Mutational analysis of a minibinder against a Bacteroidales hydrolase

The target was a hydrolase from Bacteroidales.

Target sequence: MKIAVDFDGTIVEHAYPAIGKEIPFAVATLKRLQEDRHKLILWSVREGELLEEAVQWCKERGLEFYAVNRDYPEEEAEKNNHFSRKLKADLFIDDRNIGGLPDWGSIYEMVTHKLTFEDIYSGQDDDYQTSRHGNHHRSHHKKGFFARFK

Starting binder sequence: MSPAEEIAEELRREFPGENLRPHSRKRGDLWFISVAFYRETEYGMEILRFINFRVRRDKDGEIDIIEYRVLRIRRRR

The two are predicted to dock like this:
């Protein structure tokens, strides 16, 4: 997939024009998504030197994007009759997406298993039974429950 | 202690020789918790697996794990 990824509030905490603290697992997860053959496009409101700083910040951590603020590396807006301001990506990861930004472990799950926010939240509806004998609730209280995560 | 830290402590007791770190986001009364099991490399953190949890606290304050998924990350090299 081509995946458009914002920088401020998505990879790092909001601190524009400075670069904020990395959101936990953001860089490691993105690097793994590239190893899984996804093409990452940085799609940021940063421009000029501020954009170059964000790109360099990522590069210093081993994260290099397929393209930056464009559909492919060679794209030039004024020289293409078909240039659009909207990026042609299969997926957009941005803290301003409706519903907000999930944690990066959940983002990895959603990308890898092709899940939506609706899929992640769907367990709320059928599992709202007030039953204290709810079997899925009891499994983690059994001795050795956490051993399954080896 | 947050639900994420409680779960991380249980996992540390179960897997004392492994590096792990929790992170979570709360949405309403639902916690989305990821625990990354990782190793340090010269290029930073390399995640070996995620364990993702969706949890609520019940009326007694106990953690109620609604769903979990293990995401094993394919080895490189």
């Amino acid at each position: 997939m081509k995946i458009a990824v914002d920088f401020d509030g998505t990879i790092v905490e909001h601190a524009y024009p400075a670069i904020g603290k990395e959101i936990p697992f953001a860089v490691a997860t993105l690097k793994r998504l590239q190893e899984d053959r996804h093409k990452l496009i940085l799609w940021s409101v940063r421009e000029g030197e501020l954009l170059e700083e964000a790109v360099q910040w990522c590069k210093e951590r081993g994260l290099e994007f397929y393209a930056v603020n464009r559909d492919y590396p060679e794209e030039e807006a004024e020289k293409n009759n078909h240039f659009s301001r909207k990026l042609k990506a299969d997926l957009f990861i941005d803290d301003r997406n409706i519903g907000g930004l999930p944690d990066w472990g959940s983002i990895y799950e959603m990308v890898t298993h092709k899940l939506t926010f609706e899929d992640i939240y769907s367990g709320q509806d059928d599992d709202y039974q007030t039953s204290r004998h709810g079997n899925h609730h009891r499994s983690h209280h059994k001795k050795g429950f956490f051993a399954r995560f080896k | 202690m947050s639900p994420a830290e409680e779960i991380a402590e249980e996992l540390r007791r179960e897997f004392p020789g492994e590096n792990l770190r929790p992170h979570s986001r709360k949405r309403g009364d639902l916690w989305f918790i990821s625990v990354a099991f990782y190793r340090e490399t010269e290029y930073g953190m390399e995640i070996l697996r995620f364990i993702n949890f969706r949890v609520r606290r019940d009326k007694d304050g106990e953690i109620d794990i609604i769903e979990y998924r293990v995401l094993r990350i394919r080895r490189r090299r």

All structures and outcomes described here come from computation, not from measurement.

Mutant 1. F50P/I66D changed binder Phe50, which lay against target Phe25, Gly105 and Tyr108, and binder Ile66, which had no consistent partner. Predicted affinity was far lower, and the starting design remained the current lead. No reliable binding mode emerged. Proline removes an aromatic ring and a backbone hydrogen-bond donor, so it may have disrupted the third strand, although Asp66 could also have contributed.

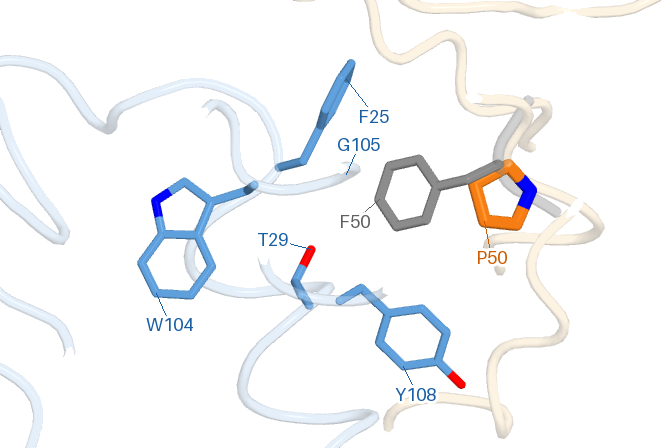
F50P overlaid on the earlier design's pose near target Phe25, Gly105 and Tyr108, with the old side chain gray, the new one orange and target residues blue. Dashes in these pictures mark polar contacts in a single prediction; the text follows the consensus of the predictions, so the two can differ.

Mutant 2. Y68H/R74Y replaced binder Tyr68, which touched target Phe145, Arg148 and Phe149 and hydrogen-bonded to Arg148, and binder Arg74, whose backbone bonded to target Arg32. Predicted binding was improved, making this the current lead. His68 kept the phenylalanine contacts without Arg148, while Tyr74 only grazed Arg32. Binder Phe53 gained contact with target Phe146. These changes do not clearly explain the gain, and neither mutation was tested alone.

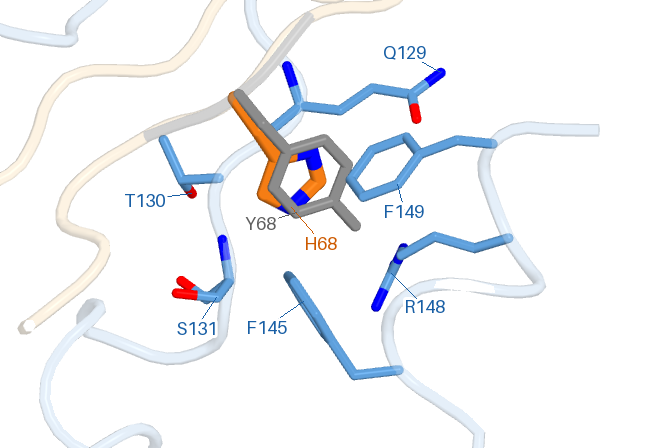
Y68H with target Phe145, Arg148 and Phe149.

Mutant 3. I66Y enlarged a fourth-strand binder residue that only brushed target Thr130. Predicted binding was essentially unchanged, and the mutation was not kept. Tyr66 made just a glancing contact with target Gly123, suggesting that the ring found no pocket to fill.

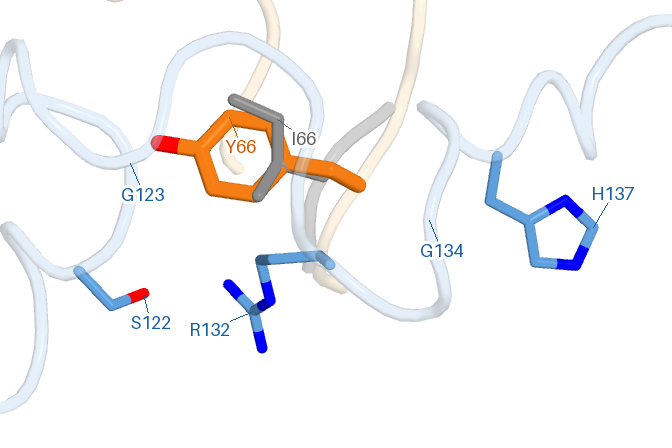
I66Y with target Ser122, Gly123 and Arg132.

Mutant 4. H23E/A36V altered binder His23, which met target Pro24, Phe25 and Asp103 from the first strand, and binder Ala36, which met Phe25 from the second. This mutant was expected to be a weaker binder and was set aside. Glu23 no longer touched Asp103, and although Val36 still reached Phe25, binder Phe50 did not. Repulsion between glutamate and Asp103, or crowding by the branched valine, could account for the result.

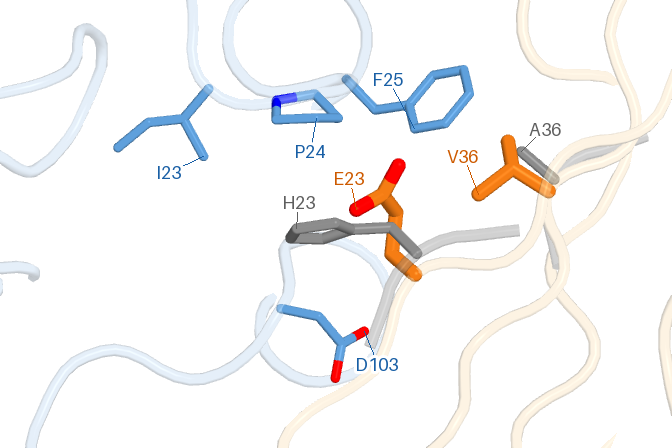
H23E/A36V with target Pro24, Phe25 and Asp103.

Mutant 5. F53L exchanged a third-strand aromatic residue of the binder that rested on target Phe146 and Phe149. Predicted affinity was higher, and the mutant became the current lead. Leu53 itself scarcely reached Phe149, but binder Ile7 now met target Phe146 and binder Asn52 packed against target Gly105. The smaller hydrophobic side chain may have let the target's aromatic rings settle closer to the binder's helix.

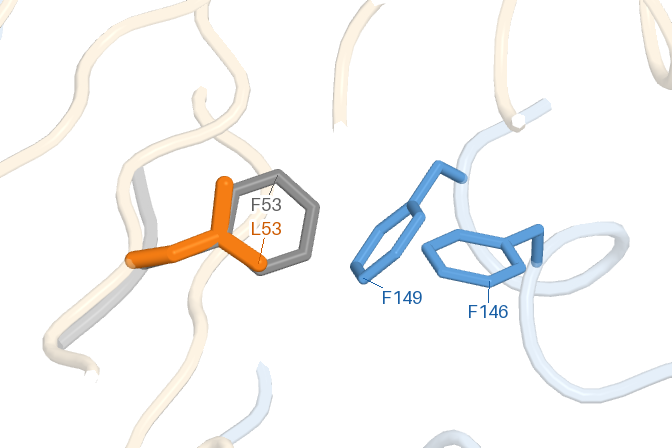
F53L with target Phe146 and Phe149.

Mutant 6. E67R/I73L changed binder Glu67, in marginal contact with target Gly123, and binder Ile73, a loop residue lying against target Arg32 and Tyr108. Predicted binding was greatly improved, and both mutations were carried forward. Arg67 formed a salt bridge with target Glu109, which binder Arg69 relinquished, and touched target Ile120 and Gly123. Leu73 kept the isoleucine's contacts and added a backbone hydrogen bond to Arg32. Nearby, binder Arg54 gained a bond to the backbone of target Tyr121. A positive charge plausibly suits this acidic region better than glutamate does, but the contributions of the two mutations were not separated.

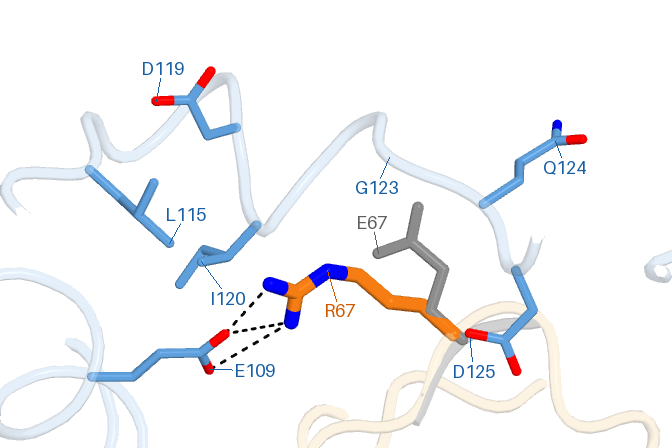
E67R with target Glu109, Ile120, Gly123 and Asp125.

Mutant 7. D64E lengthened an acidic binder side chain that touched and hydrogen-bonded to target Tyr128. Little change in affinity was predicted, so the current lead stood. Glu64 preserved these interactions and added a salt bridge to target Arg132, while binder Arg75 lost its bridge to target Glu35. The gain and loss may have cancelled, or exposed ion pairs may be worth little here.

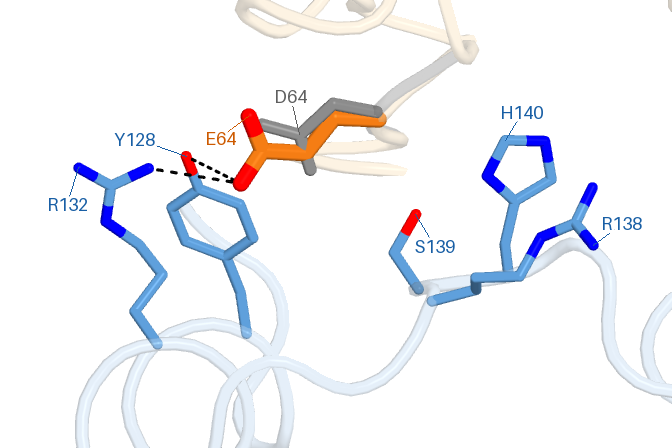
D64E with target Tyr128 and Arg132.

Mutant 8. S34H/R76T replaced binder Ser34, hydrogen-bonded to target Asp103, and binder Arg76, which skimmed target Asp36. Predicted binding was reduced, and neither mutation was retained. His34 touched target Asp103, Gly105 and Ser106, bonding to Ser106 instead, while Thr76 had no regular partner. Binder Arg27 lost its hydrogen bonds to the backbone of target Gly99 and Leu101. The bulkier histidine may have displaced this loop, though an effect of Thr76 cannot be excluded.

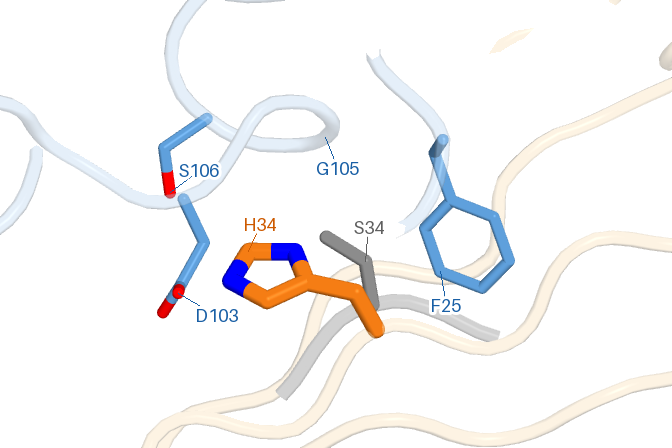
S34H with target Asp103, Gly105 and Ser106.

Mutant 9. K59E reversed the charge of a binder loop residue with no persistent target contact. Predicted affinity stayed about level, and Lys59 was kept. Glu59 likewise found no partner, as would be expected outside the interface. The bridge from binder Arg75 to target Glu35 again disappeared, suggesting that it was dispensable.

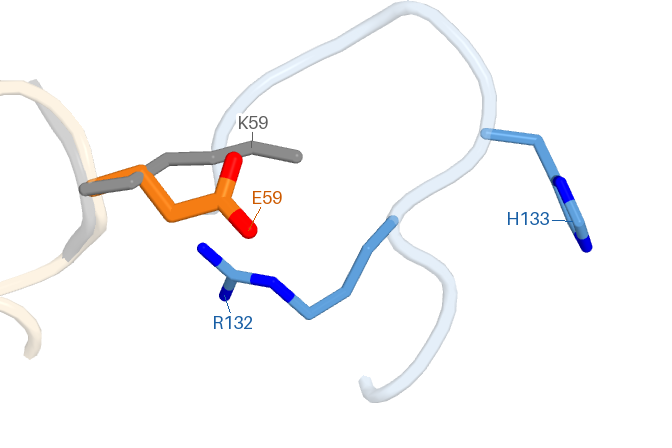
K59E with target Arg132 and His133.

Mutant 10. R49F/R67A removed two binder arginines. Arg49 had bonded to the backbone of target Phe149 and touched Lys150, while Arg67 had paired with target Glu109 and touched Ile120 and Gly123. The mutant was expected to be a weaker binder and was dropped. Phe49 made no lasting contact, and Ala67 touched only target Tyr128. Neither replacement can donate a side-chain hydrogen bond or pair with an acid, so either loss could have been responsible.

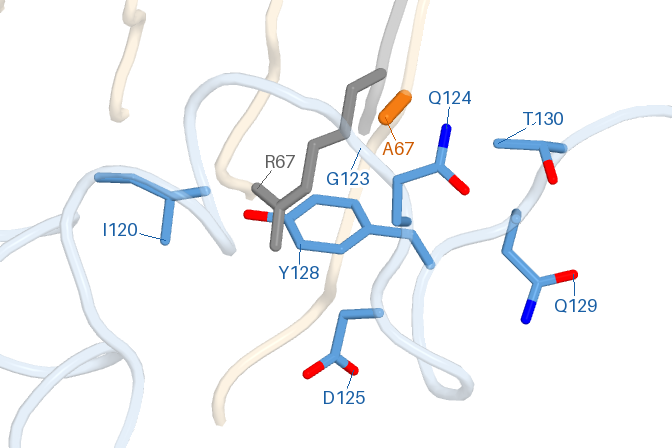
R67A with target Ile120, Gly123 and Tyr128.

Mutant 11. H23F substituted the binder histidine lying against target Pro24 and Phe25. Predicted affinity was much lower, so His23 stayed. Phe23 kept those contacts and also met target Asp103, but binder Arg27 lost its hold on target Gly99, Leu101 and Phe117. A larger, nonpolar ring beside Asp103 may have shifted the strand. Together with mutant 4, this suggests a preference for a compact polar side chain without negative charge.

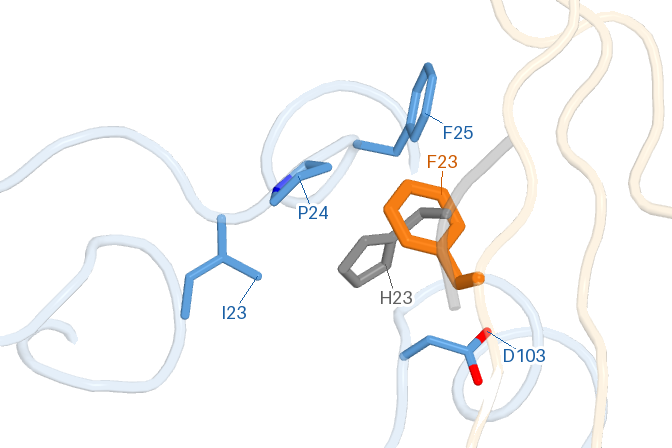
H23F with target Pro24, Phe25 and Asp103.

Mutant 12. I65V shortened a fourth-strand binder residue that contacted target His140 and Phe145. Predicted binding was effectively unchanged, and the current lead was retained. Val65 lost His140 but still covered Phe145, and binder Leu53 packed against target Phe149. A slightly smaller hydrophobic group appeared sufficient.

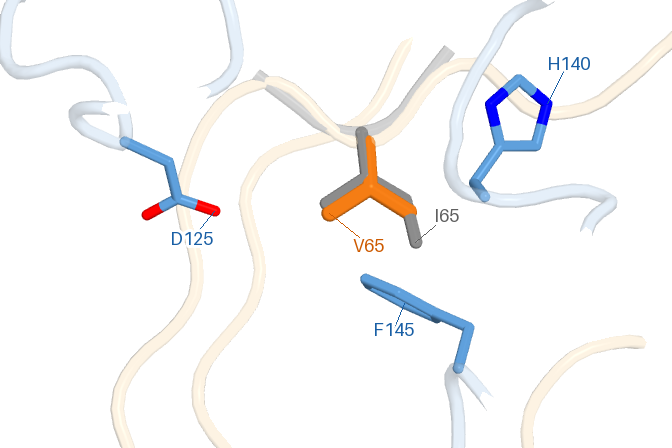
I65V with target His140 and Phe145.

Mutant 13. L73G removed the binder side chain that lay against target Arg32 and Tyr108, at a position whose backbone also bonded to Arg32. Predicted binding was reduced, and the leucine was kept. Gly73 only brushed target Arg32, Asp36 and Tyr108, and the hydrogen bond was gone. Binder Arg27 also lost its bonds to the target backbone. Leucine probably supplies useful nonpolar surface while keeping the loop less flexible than glycine does.

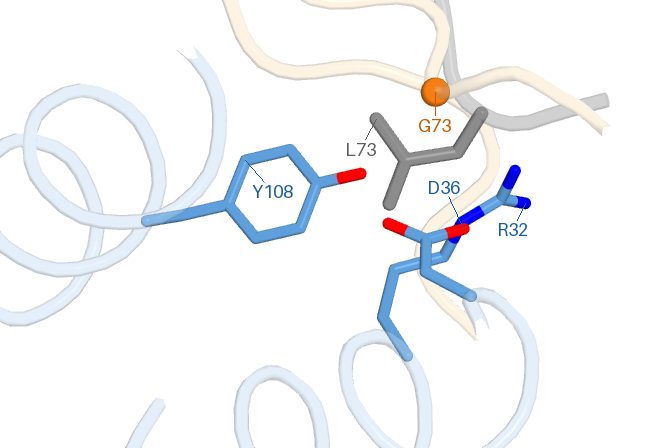
L73G with target Arg32, Asp36 and Tyr108.

Mutant 14. E10D/R69W changed binder Glu10, which touched target Phe146 from the helix, and binder Arg69, which touched target Glu109 and formed a salt bridge with Asp125. This mutant was expected to be a far weaker binder and was not adopted. Asp10 and Trp69 still reached Phe146 and Glu109, respectively, but the salt bridge was lost, as were contacts from binder Arg54 to target Tyr121 and Gly123. A bulky neutral ring between acidic residues is the likelier cause, although it was not tested alone.

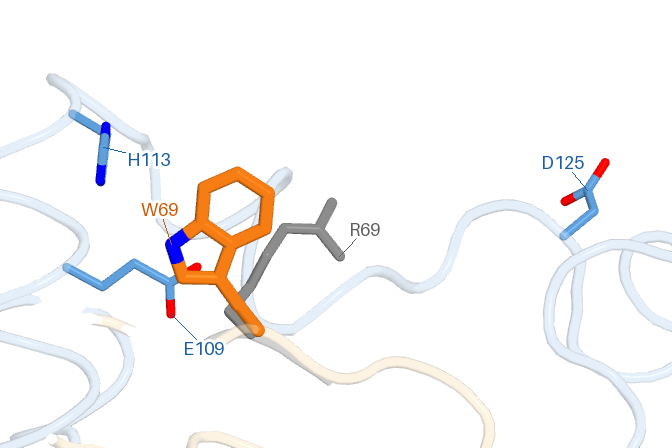
R69W with target Glu109, His113 and Asp125.

Mutant 15. F50I/I65Q replaced binder Phe50, set against target Phe25, Gly105 and Tyr108, and binder Ile65, set against target His140 and Phe145. Predicted affinity was far lower, leaving the current lead in place. The complex could not be modelled with confidence. As in mutant 1, the ring at position 50 was missing, but the polar glutamine may also have suited Phe145 poorly.

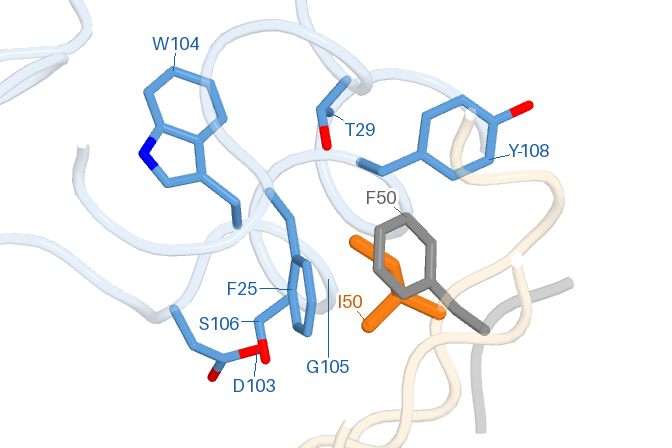
F50I overlaid on the earlier design's pose near target Phe25, Gly105 and Tyr108.

Mutant 16. I65E/L73Q put polar side chains at binder Ile65, next to target His140 and Phe145, and binder Leu73, next to target Arg32 and Tyr108. Predicted binding was sharply reduced, and the mutant was discarded. The binder shifted, with neither new residue holding a target contact. Its Ile7, Glu10 and Leu11 left target Phe146, and its Glu46 approached the like-charged target Glu35. Losing hydrophobic anchors at two separate sites probably allowed the move.

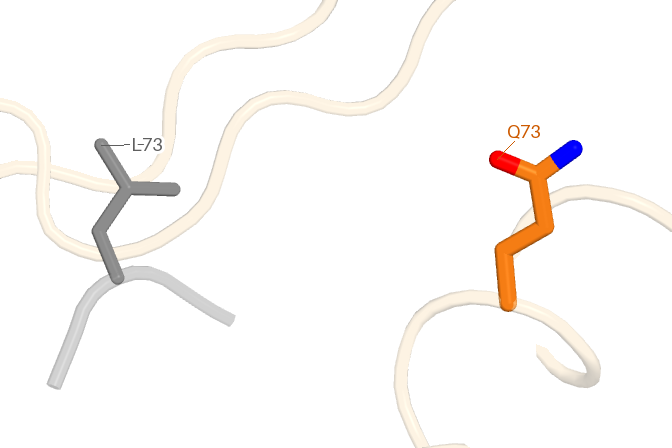
L73Q, with the old binder overlaid on the new pose and no target residue near enough to draw.

Mutant 17. R21W replaced a first-strand binder arginine that lay against target Pro24 and Phe25. Predicted affinity was lower, and the mutation was not kept. Trp21 touched the same residues, but elsewhere binder Leu11, Glu14 and Phe15 lost contact with target Phe149, Phe146 and Ala147, respectively. The rigid ring may have altered how the binder sat, though the local contacts do not explain the loss.

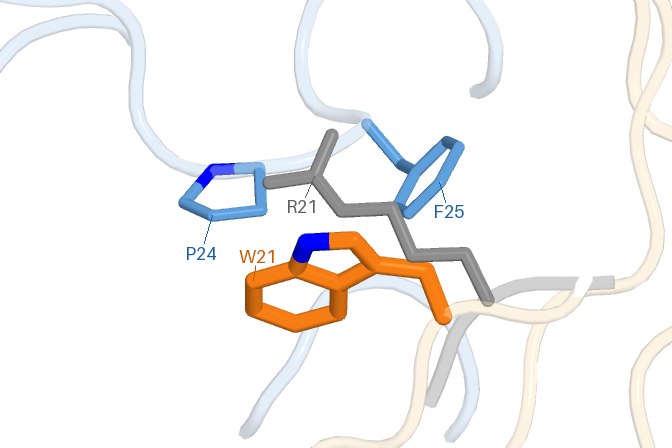
R21W with target Pro24 and Phe25.

The best design was mutant 6, carrying F53L/E67R/Y68H/I73L/R74Y. It was expected to be a far stronger binder than the starting design, and its interface was predicted with confidence.

Final binder sequence: MSPAEEIAEELRREFPGENLRPHSRKRGDLWFISVAFYRETEYGMEILRFINLRVRRDKDGEIDIIRHRVLRLYRRR

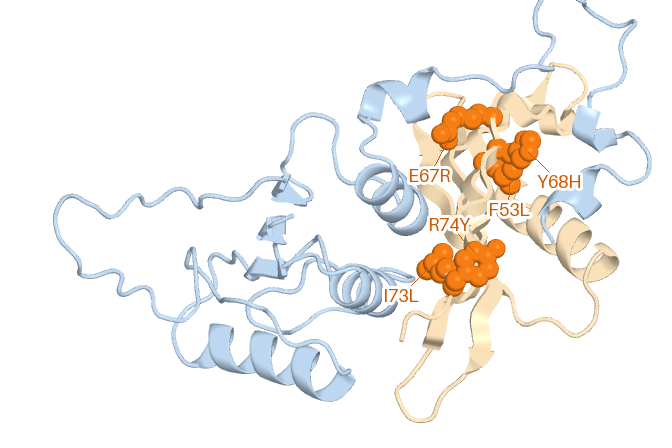
The final complex, with the target pale blue, the binder pale orange and the side chains that differ from the start shown as orange spheres.

The predictions favor a binder that covers several hydrophobic patches on this target. Binder Phe50 meets target Phe25, Gly105 and Tyr108, and an aromatic ring appears preferable there, although it was never changed alone. Binder Leu73 covers target Arg32 and Tyr108. Target Phe145, Phe146 and Phe149 are met by the binder's helix and nearby strand residues, with leucine favored over phenylalanine at position 53 and either isoleucine or valine accepted at 65.

Around these patches, the predictions favor binder arginines at 67 and 69, facing target Glu109 and Asp125, and at 27, 49 and 54, bonding to the target backbone. They also favor retaining binder Arg21 and His23 beside target Pro24 and Phe25, and probably a small polar residue at 34 beside target Asp103. Binder positions 59, 64 and 66 offered no predicted gain. The changes to avoid, on this computed evidence, are larger rings at 21 and 23 and glycine at 73. Paired mutations add less certain warnings against bulk at 34 and 69, proline or isoleucine at 50, and polar side chains at 65 and 73.